A helical minibinder against an archaeal ArsR-type protein

A phenylalanine on one of the target's helices lies against both helices of the starting binder, in a greasy surface bordered by charged side chains. The target is the HTH arsR-type domain-containing protein of Conexivisphaera calida, and the binder has 69 residues: an aromatic-rich N-terminal loop followed by two helices. All structures and outcomes here are computed, with no experiment to confirm them.

Target sequence: MVVDRDSLKLLSDPLNMEIVRELVFSERTVGGLAESMNVPSVKIWRRVLRMQRAGLIRQTRTEKVRNLERKYYRAAAAMFVPQQMMDVEPRSGNLRRALAIYSEIQARMLRDLVRTEVPDDAEDLIDRVISIQLRKFVDTFLSEDTADELRRIRELLH

Starting binder: FFFFYFFYFFFGKNMTKKEKKEALYDARRGMNIVELLLKNGGDDEDKEQIEKIIDQLIEEAKELKEALQ

In silico complex, binder last:
Amino acid sequence: MVVDRDSLKLLSDPLNMEIVRELVFSERTVGGLAESMNVPSVKIWRRVLRMQRAGLIRQTRTEKVRNLERKYYRAAAAMFVPQQMMDVEPRSGNLRRALAIYSEIQARMLRDLVRTEVPDDAEDLIDRVISIQLRKFVDTFLSEDTADELRRIRELLH
Amino acid sequence: FFFFYFFYFFFGKNMTKKEKKEALYDARRGMNIVELLLKNGGDDEDKEQIEKIIDQLIEEAKELKEALQ
């Protein structure tokens, strides 16, 4: 999801980022977030409202309990990208070369995922798909080829 | 550009589905931030952040290697 710089700046705050991260995984109320994060609810509420106005969080549903409304929230997306980072080129030849190396690491990781067949089983399917992706991340980032490539990337940064 | 990034250091044996989802999200976010900074960063602070996140991704992979066994 693309957002402006001011909205994204909210996520440079560790507590705000943790709130958004929690709301990526589950639908929560302010009270539920406050309890699970061990933070006063007034602090969570103020931050949720600010991030909702910035478009980072959306209200999903409301539940009436007697005379009170209980509002539920989710993150508006799993990832947020600044508008200024769209459709730009690397600032230097070394950064371009570093990006090309980095992109090949990502491409190599994805090629094996495309070839993987997963049995159609509701509970096993979710756990198995996630586990396969985690295993591929591990195998890629700990391989000797990737170590050499990451070393080259670091050299190109300096 | 500054991106707040962290991952949880403690994975128990026999990871739950929730722990796996969280680990995958953290890994993907870290990988995406590195790509974005390479495309659009150029300042010394951006370069330092790239290197720091790469270190964190490698450490996360090491933790996951043990936890997924």

Each candidate carries substitutions in the binder and is compared with the parent sequence, the best design up to that point.

1. The first candidate combines K21->E, R29->K, L38->Y and L68->E; predicted target binding is greatly diminished. No reliable pose emerges, so the new contacts are unknown. In the parent, L38 on the first helix rests against target A98, L99 and Y102, and L68, at the end of the second, against target L134 and R135. A bulky ring or a charge could disturb these spots, but the effects cannot be separated.

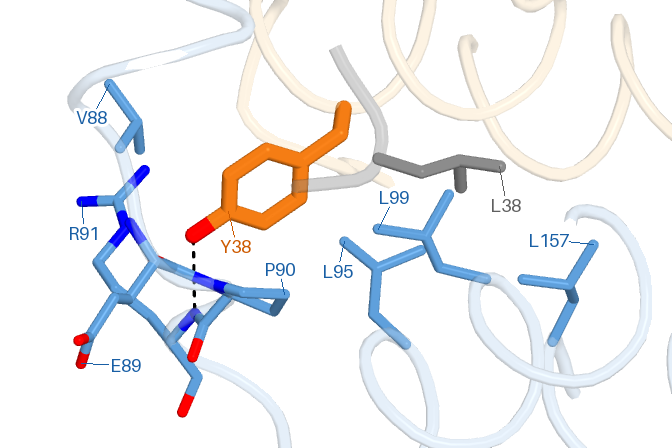
L38->Y near target L95, L99 and L157, with the old side chain gray, the new one orange and target residues blue. These views use one predicted model apiece and draw its polar contacts as dashes; some don't hold up in repeat predictions, and the text doesn't count them.

2. Predicted affinity following V34->A and E51->A turns out essentially unchanged. Binder A34 still reaches target Y102. On the second helix, A51 gives up a salt bridge to target R154 and a hydrogen bond to H158, which suggests that these polar links are dispensable.

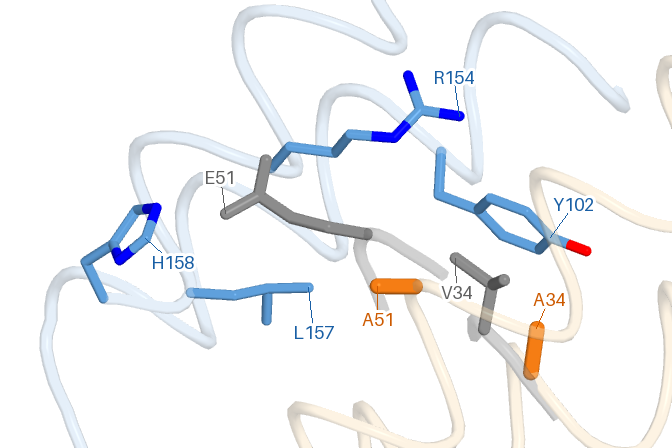
E51->A and V34->A with target Y102, R154, L157 and H158.

3. Modelled binding by the N32->V, K47->W variant resembles that of the parent sequence. Binder V32 settles against target M79, which the asparagine only grazes. W47 stays on target L157 but loses the lysine's hydrogen bond to its backbone. A small gain and a small loss may cancel, or neither may matter.

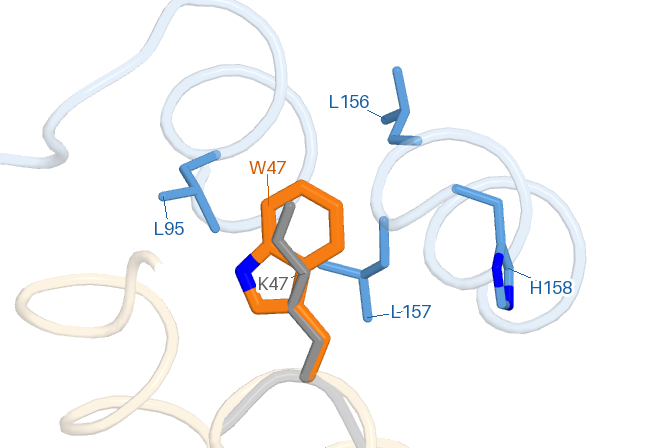
K47->W with target L95, L156, L157 and H158.

4. Against the parent sequence, the candidate with E22->Y, E35->D, I54->T and I58->M loses heavily on predicted affinity. Its placement on the target is uncertain. In the parent, binder E22 lies on target R21 and F25, E35 on Y102, and both isoleucines on L150. Weakening that hydrophobic patch with a threonine is one possible cause among several.

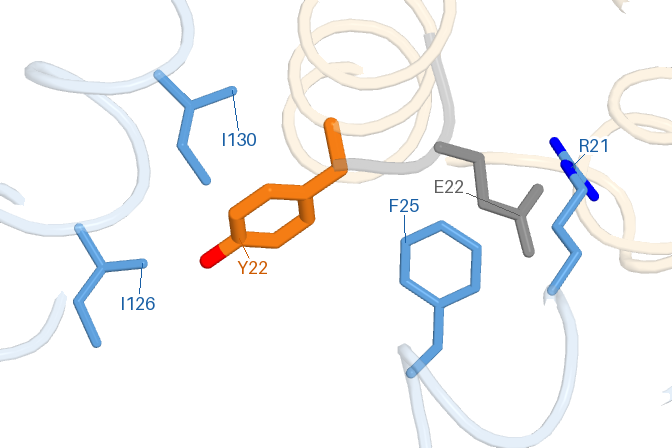
E22->Y, with the variant laid onto the parent's pose, beside target R21, F25, I126 and I130.

5. The next mutant carries E22->D, A27->V, L38->D and L64->M; computed binding is sharply diminished. The pose shifts. Binder D22 forms a salt bridge with target R21, V27 stays on F137, and M64 loses V138. D38 leaves target A98 and Y102 to lie by P90 and L99. A carboxylate is costly to shield from water, making it a likely contributor to the loss.

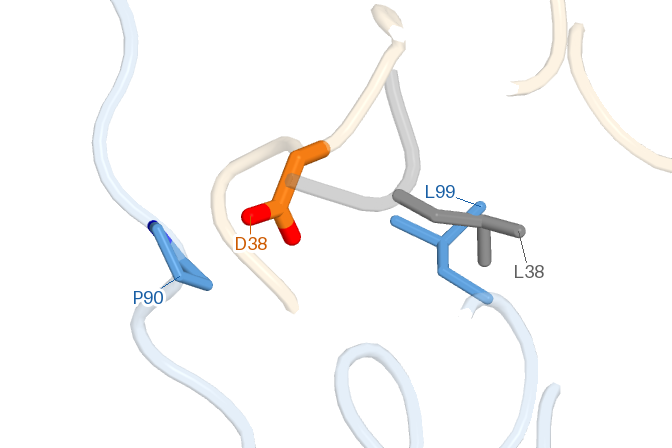
L38->D, with the old binder laid onto the new pose, beside target P90 and L99.

6. Predicted affinity following R29->Q, M31->I, I33->A and N40->V comes out about level. Binder I31 trades target M109 for packing on Y102, while keeping Q106, F137 and F141. Q29 largely withdraws from target M17 and M79, V40 loses a hydrogen bond to the backbone of M85, and position 33 has no lasting contact either way. Isoleucine appears to be a workable replacement for the methionine.

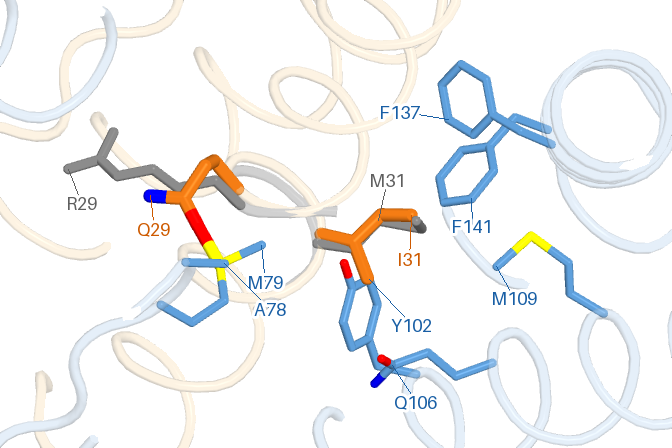
M31->I and R29->Q with target A78, M79, Y102, M109, F137 and F141.

7. Modelled binding by the K18->R, N32->L variant surpasses that of the parent sequence. Near the start of the first helix, R18 forms a salt bridge with target E22 and lies against F25, where the lysine has no steady partner. Binder L32 makes fuller contact with target M79 than asparagine does. Either addition could explain the gain, and both are carried forward in the new parent sequence.

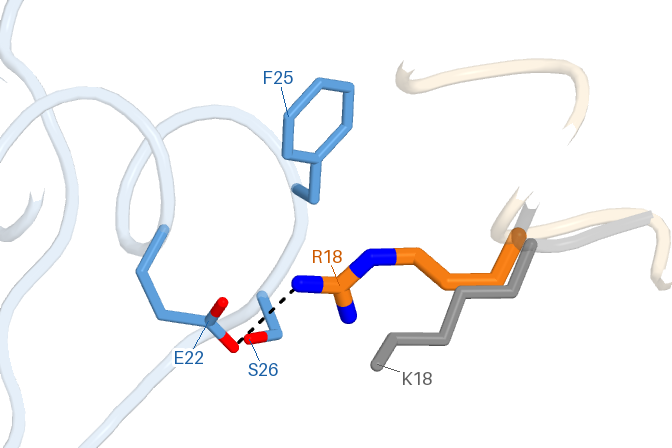
K18->R with target E22, F25 and S26.

8. Against this parent, the E51->V, L68->V variant ties on predicted affinity. Binder V51 gives up the polar links to target R154 and H158, again at no evident cost. V68 loses target R135 but stays on L134, so a smaller hydrophobic residue seems sufficient at the helix end.

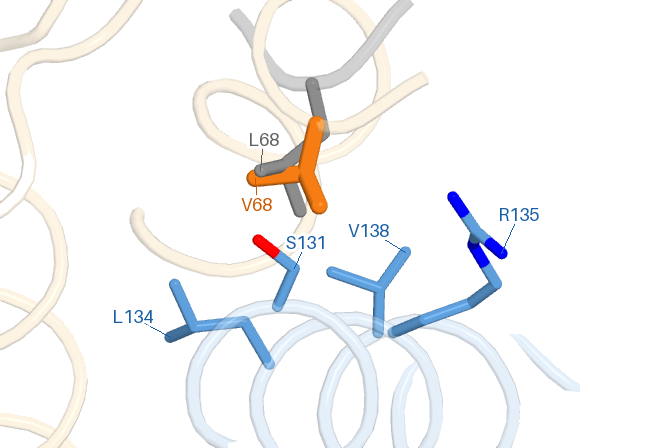
L68->V with target S131, L134, R135 and V138.

9. This candidate brings together F1->Y, L24->F, L38->T and K39->S; predicted binding is severely diminished, and no dependable pose is found. In the parent, binder F1 touches target Q84 and M85, L24 sits on Q133 and L134, and L38 and K39 share L99. Small polar residues would cover L99 poorly, although crowding by the new ring at 24 is also possible.

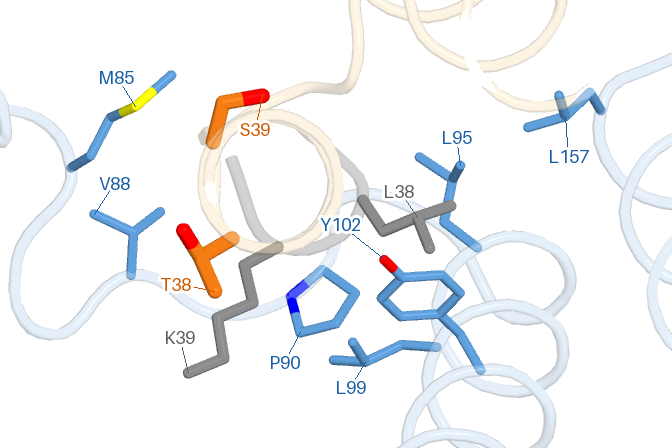
L38->T and K39->S, with the variant laid onto the parent's pose, near target L95, L99 and Y102.

10. Computed affinity following F1->W, Y8->F, K21->S and M31->F turns out lower. Binder F31 keeps the methionine's partners, while S21 retains target F25 but loses I130. The larger changes are in the binder's loop: W1 and F8 make no steady contact, F3 leaves target P82 and M85, and F4 leaves P14. This loosening may account for the drop.

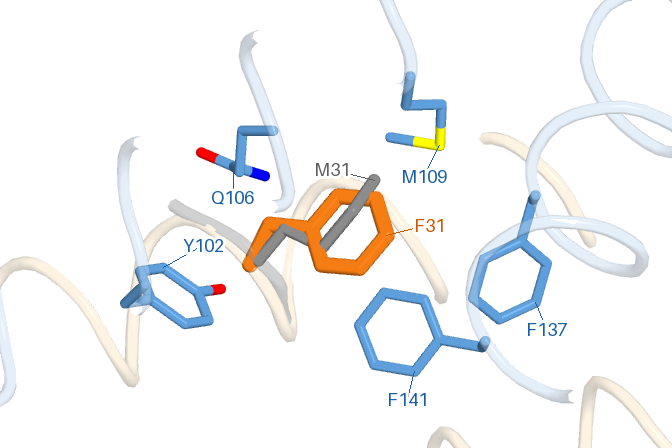
M31->F with target Y102, Q106, M109, F137 and F141.

11. Predicted binding by the R18->H, K62->L variant resembles that of the parent sequence. Binder H18 loses the salt bridge to target E22 and only brushes F25, while L62 rests on L142 as the lysine does. The arginine thus seems inessential, though a new salt bridge between binder E22 and target R21 may compensate.

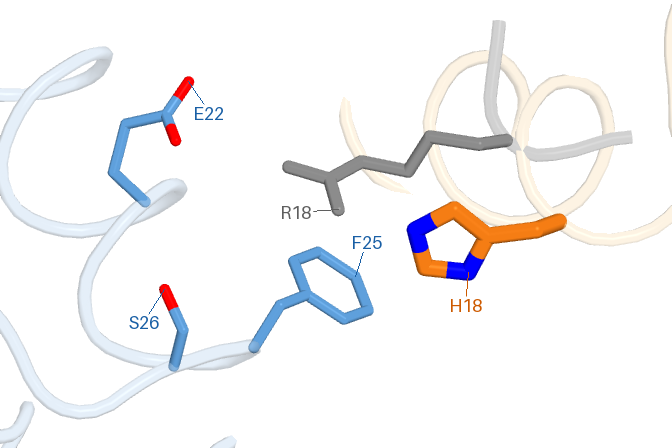
R18->H with target E22, F25 and S26.

12. Against the parent sequence, the R28->A, A61->S variant ties on modelled affinity. Binder A28 cannot make the arginine's hydrogen bond to target Q133, and S61 keeps L142 but loses F137. Neither contact appears critical, perhaps because other binder residues still surround target F137.

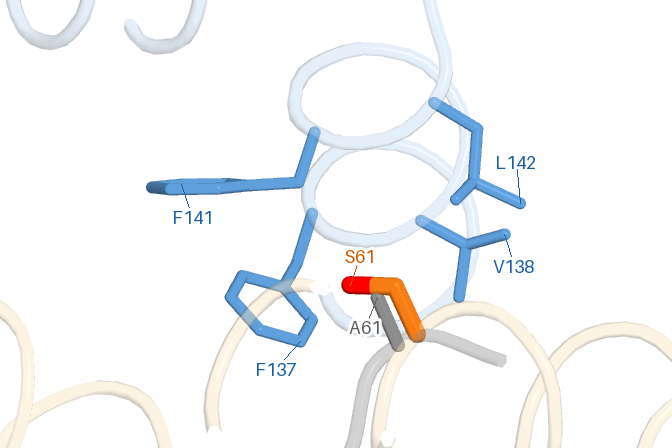
A61->S with target F137, V138, F141 and L142.

13. The next mutant carries F2->Y, K17->T, K21->E and M31->I; predicted binding is enhanced. Binder I31 adds packing on target Y102 while keeping Q106, M109, F137 and F141. T17 exchanges a salt bridge with target D124 for a hydrogen bond to D127. Y2 stays on target S12, and E21 on F25 and I130. Since I31 also appears in the neutral candidate 6, it cannot simply take the credit, and E21 now looks an unlikely sole cause of candidate 1's collapse. All four substitutions pass into the new parent sequence.

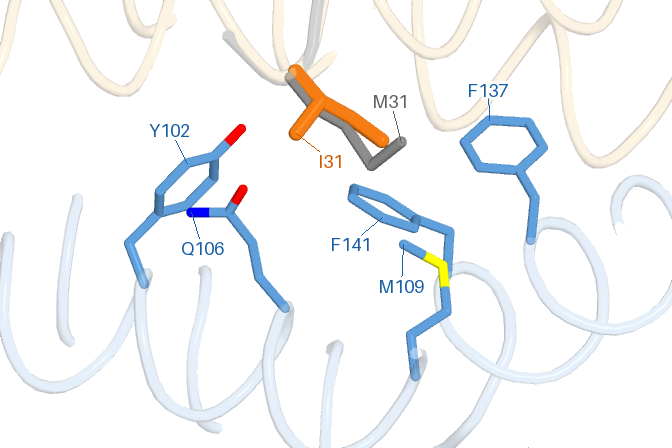
M31->I with target Y102, Q106, M109, F137 and F141.

14. Predicted affinity following F3->Y, Y8->N, L36->Y and E60->Q turns out lower. Binder Y36 leaves target V81 and lies on L8, P82 and M85, the very patch that binder F3 occupies in the parent. Y3 moves to target S12, and N8 loses E18 and R21, while Q60 stays on F137. The larger ring at 36 may be displacing the binder's own loop.

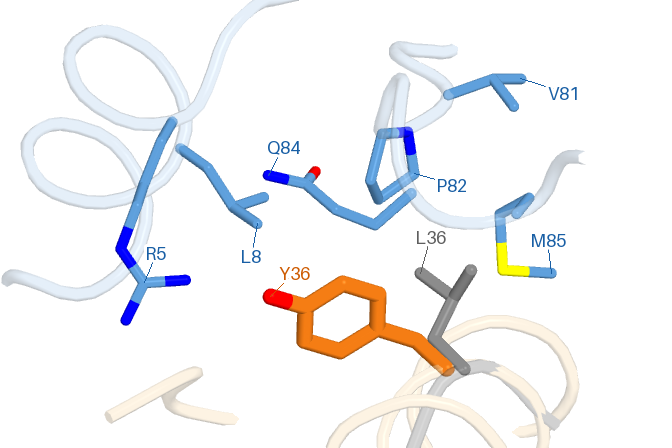
L36->Y with target L8, V81, P82 and M85.

15. Computed binding by the E35->P, L37->V, L38->M, K65->E variant trails that of the parent sequence. Binder M38 keeps target A98 and L99 but misses Y102, on which I31 also stops packing. P35 and E65 retain their partners, and V37 loses only a glancing touch on target M85. Poorer cover of Y102 could explain the result, as could proline, which lacks the amide hydrogen a helix needs.

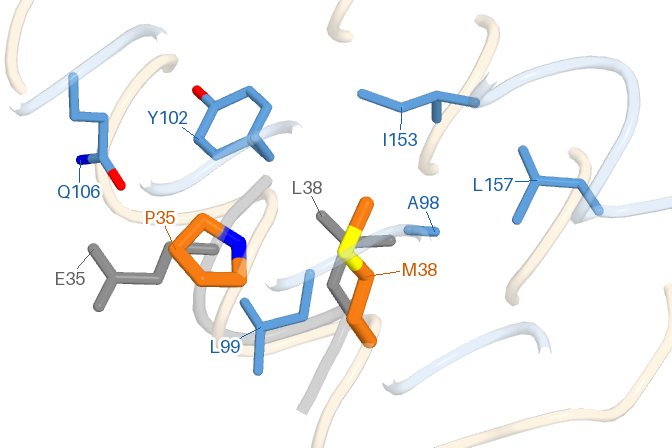
L38->M and E35->P with target A98, L99, Y102 and Q106.

16. Against the parent sequence, the L38->S, D55->E variant loses by a wide margin on predicted affinity. Binder S38 reaches target L99 but neither A98 nor Y102. E55 loses the aspartate's salt bridge to target R154, and binder E51 loses its own. Candidates 2 and 8 tolerate that last loss, so suspicion falls mainly on the missing leucine, although position 55 may contribute.

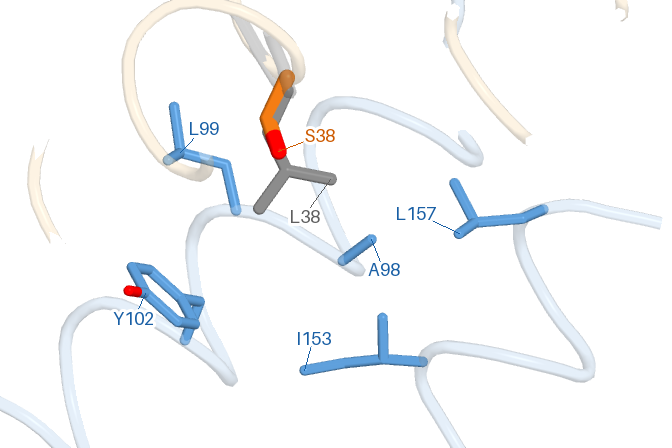
L38->S with target A98, L99, Y102, I153 and L157.

17. This candidate pairs Y25->W with E51->D; modelled binding is diminished. Binder W25, on the first helix, adds target M17, keeps R21, V24, F25 and M79, and still hydrogen-bonds to the backbone of A78, though it no longer packs against that residue. D51 retains the polar links to target R154 and H158. These contacts do not explain the loss.

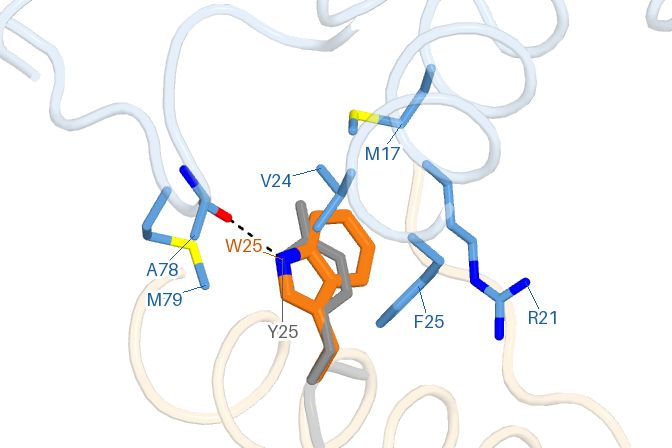
Y25->W with target M17, R21, V24, F25, A78 and M79.

18. Predicted affinity following L24->R and L68->T turns out lower. Binder R24 stays on target I130 and hydrogen-bonds to Q133 but leaves L134. T68 loses both L134 and R135, and several N-terminal loop contacts also disappear. Replacing both leucines around target L134 with polar residues plausibly costs more than a hydrogen bond returns.

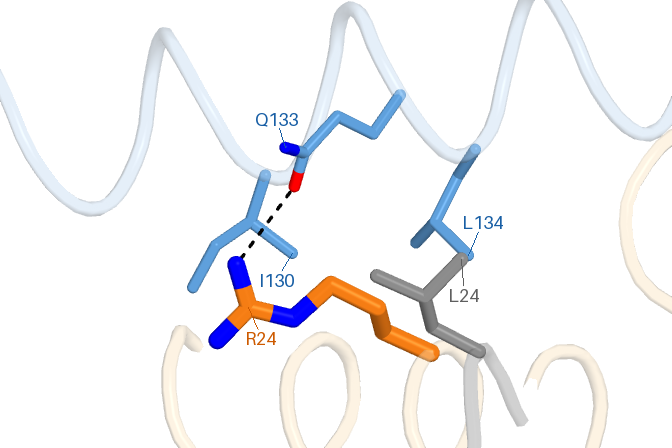
L24->R with target I130, Q133 and L134.

19. Computed binding by the L36->F, K39->M variant trails that of the parent sequence. Binder M39 keeps target L99 and adds M85. F36, like the earlier tyrosine, leaves target V81 for L8, P82 and M85, while binder F1, Y2 and F3 each lose contact they had with the target. Competition with the loop fits both aromatic variants, though the same loop contacts vanish in candidate 18 with L36 intact.

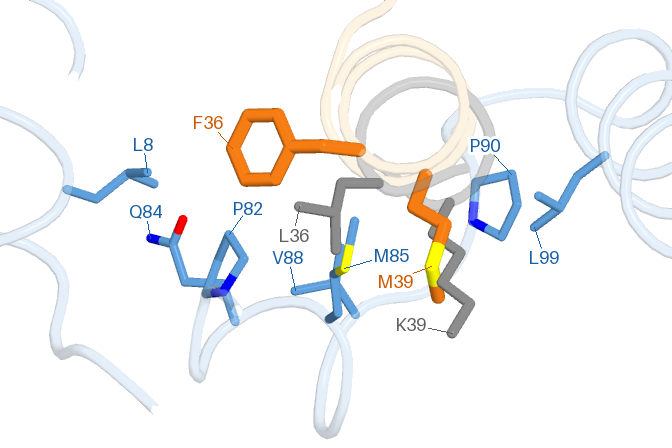
K39->M and L36->F with target L8, P82, M85 and L99.

The best design overall is candidate 13, which has a confidently modelled interface and is predicted to bind better than the start. It carries F2->Y, K17->T, K18->R, K21->E, M31->I and N32->L.

Final binder: FYFFYFFYFFFGKNMTTREKEEALYDARRGILIVELLLKNGGDDEDKEQIEKIIDQLIEEAKELKEALQ

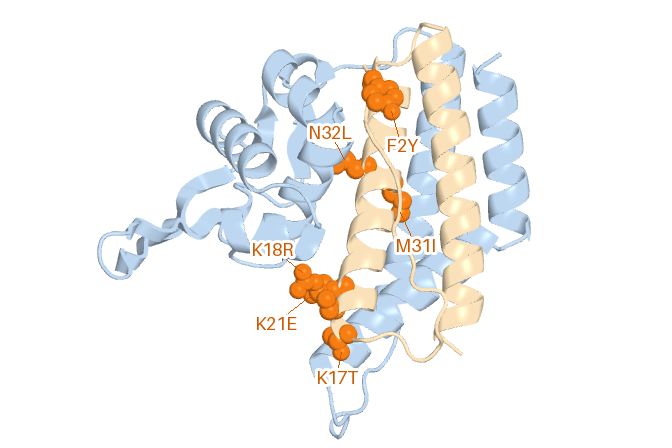
The whole final complex, with the target pale blue, the binder pale orange and the side chains that differ from the start as orange spheres.

The predictions favor a binder that covers this target's hydrophobic patches with side chains of the right size. Leucine at binder 38, against target A98, L99 and Y102, has the most consistent support: every candidate replacing it fares worse, although always with other substitutions present. The best design also places isoleucine at 31 among target Y102, M109, F137 and F141, leucine at 32 on M79, and tyrosine at 25 beside V24 and F25. Target L134 appears to want leucine at binder 24 and a hydrophobic residue at 68, and target L150 stays covered by isoleucines at 54 and 58.

Polar contacts look more negotiable, since those of binder positions 18, 28, 47 and 51 can be lost with little predicted change. The predictions argue against polar or charged residues at 38 and, more tentatively, against arginine at 24, proline within the first helix, and substitutions that loosen the aromatic loop. At 36 they favor leucine over an aromatic ring, leaving target L8 and P82 to the binder's N-terminal phenylalanines.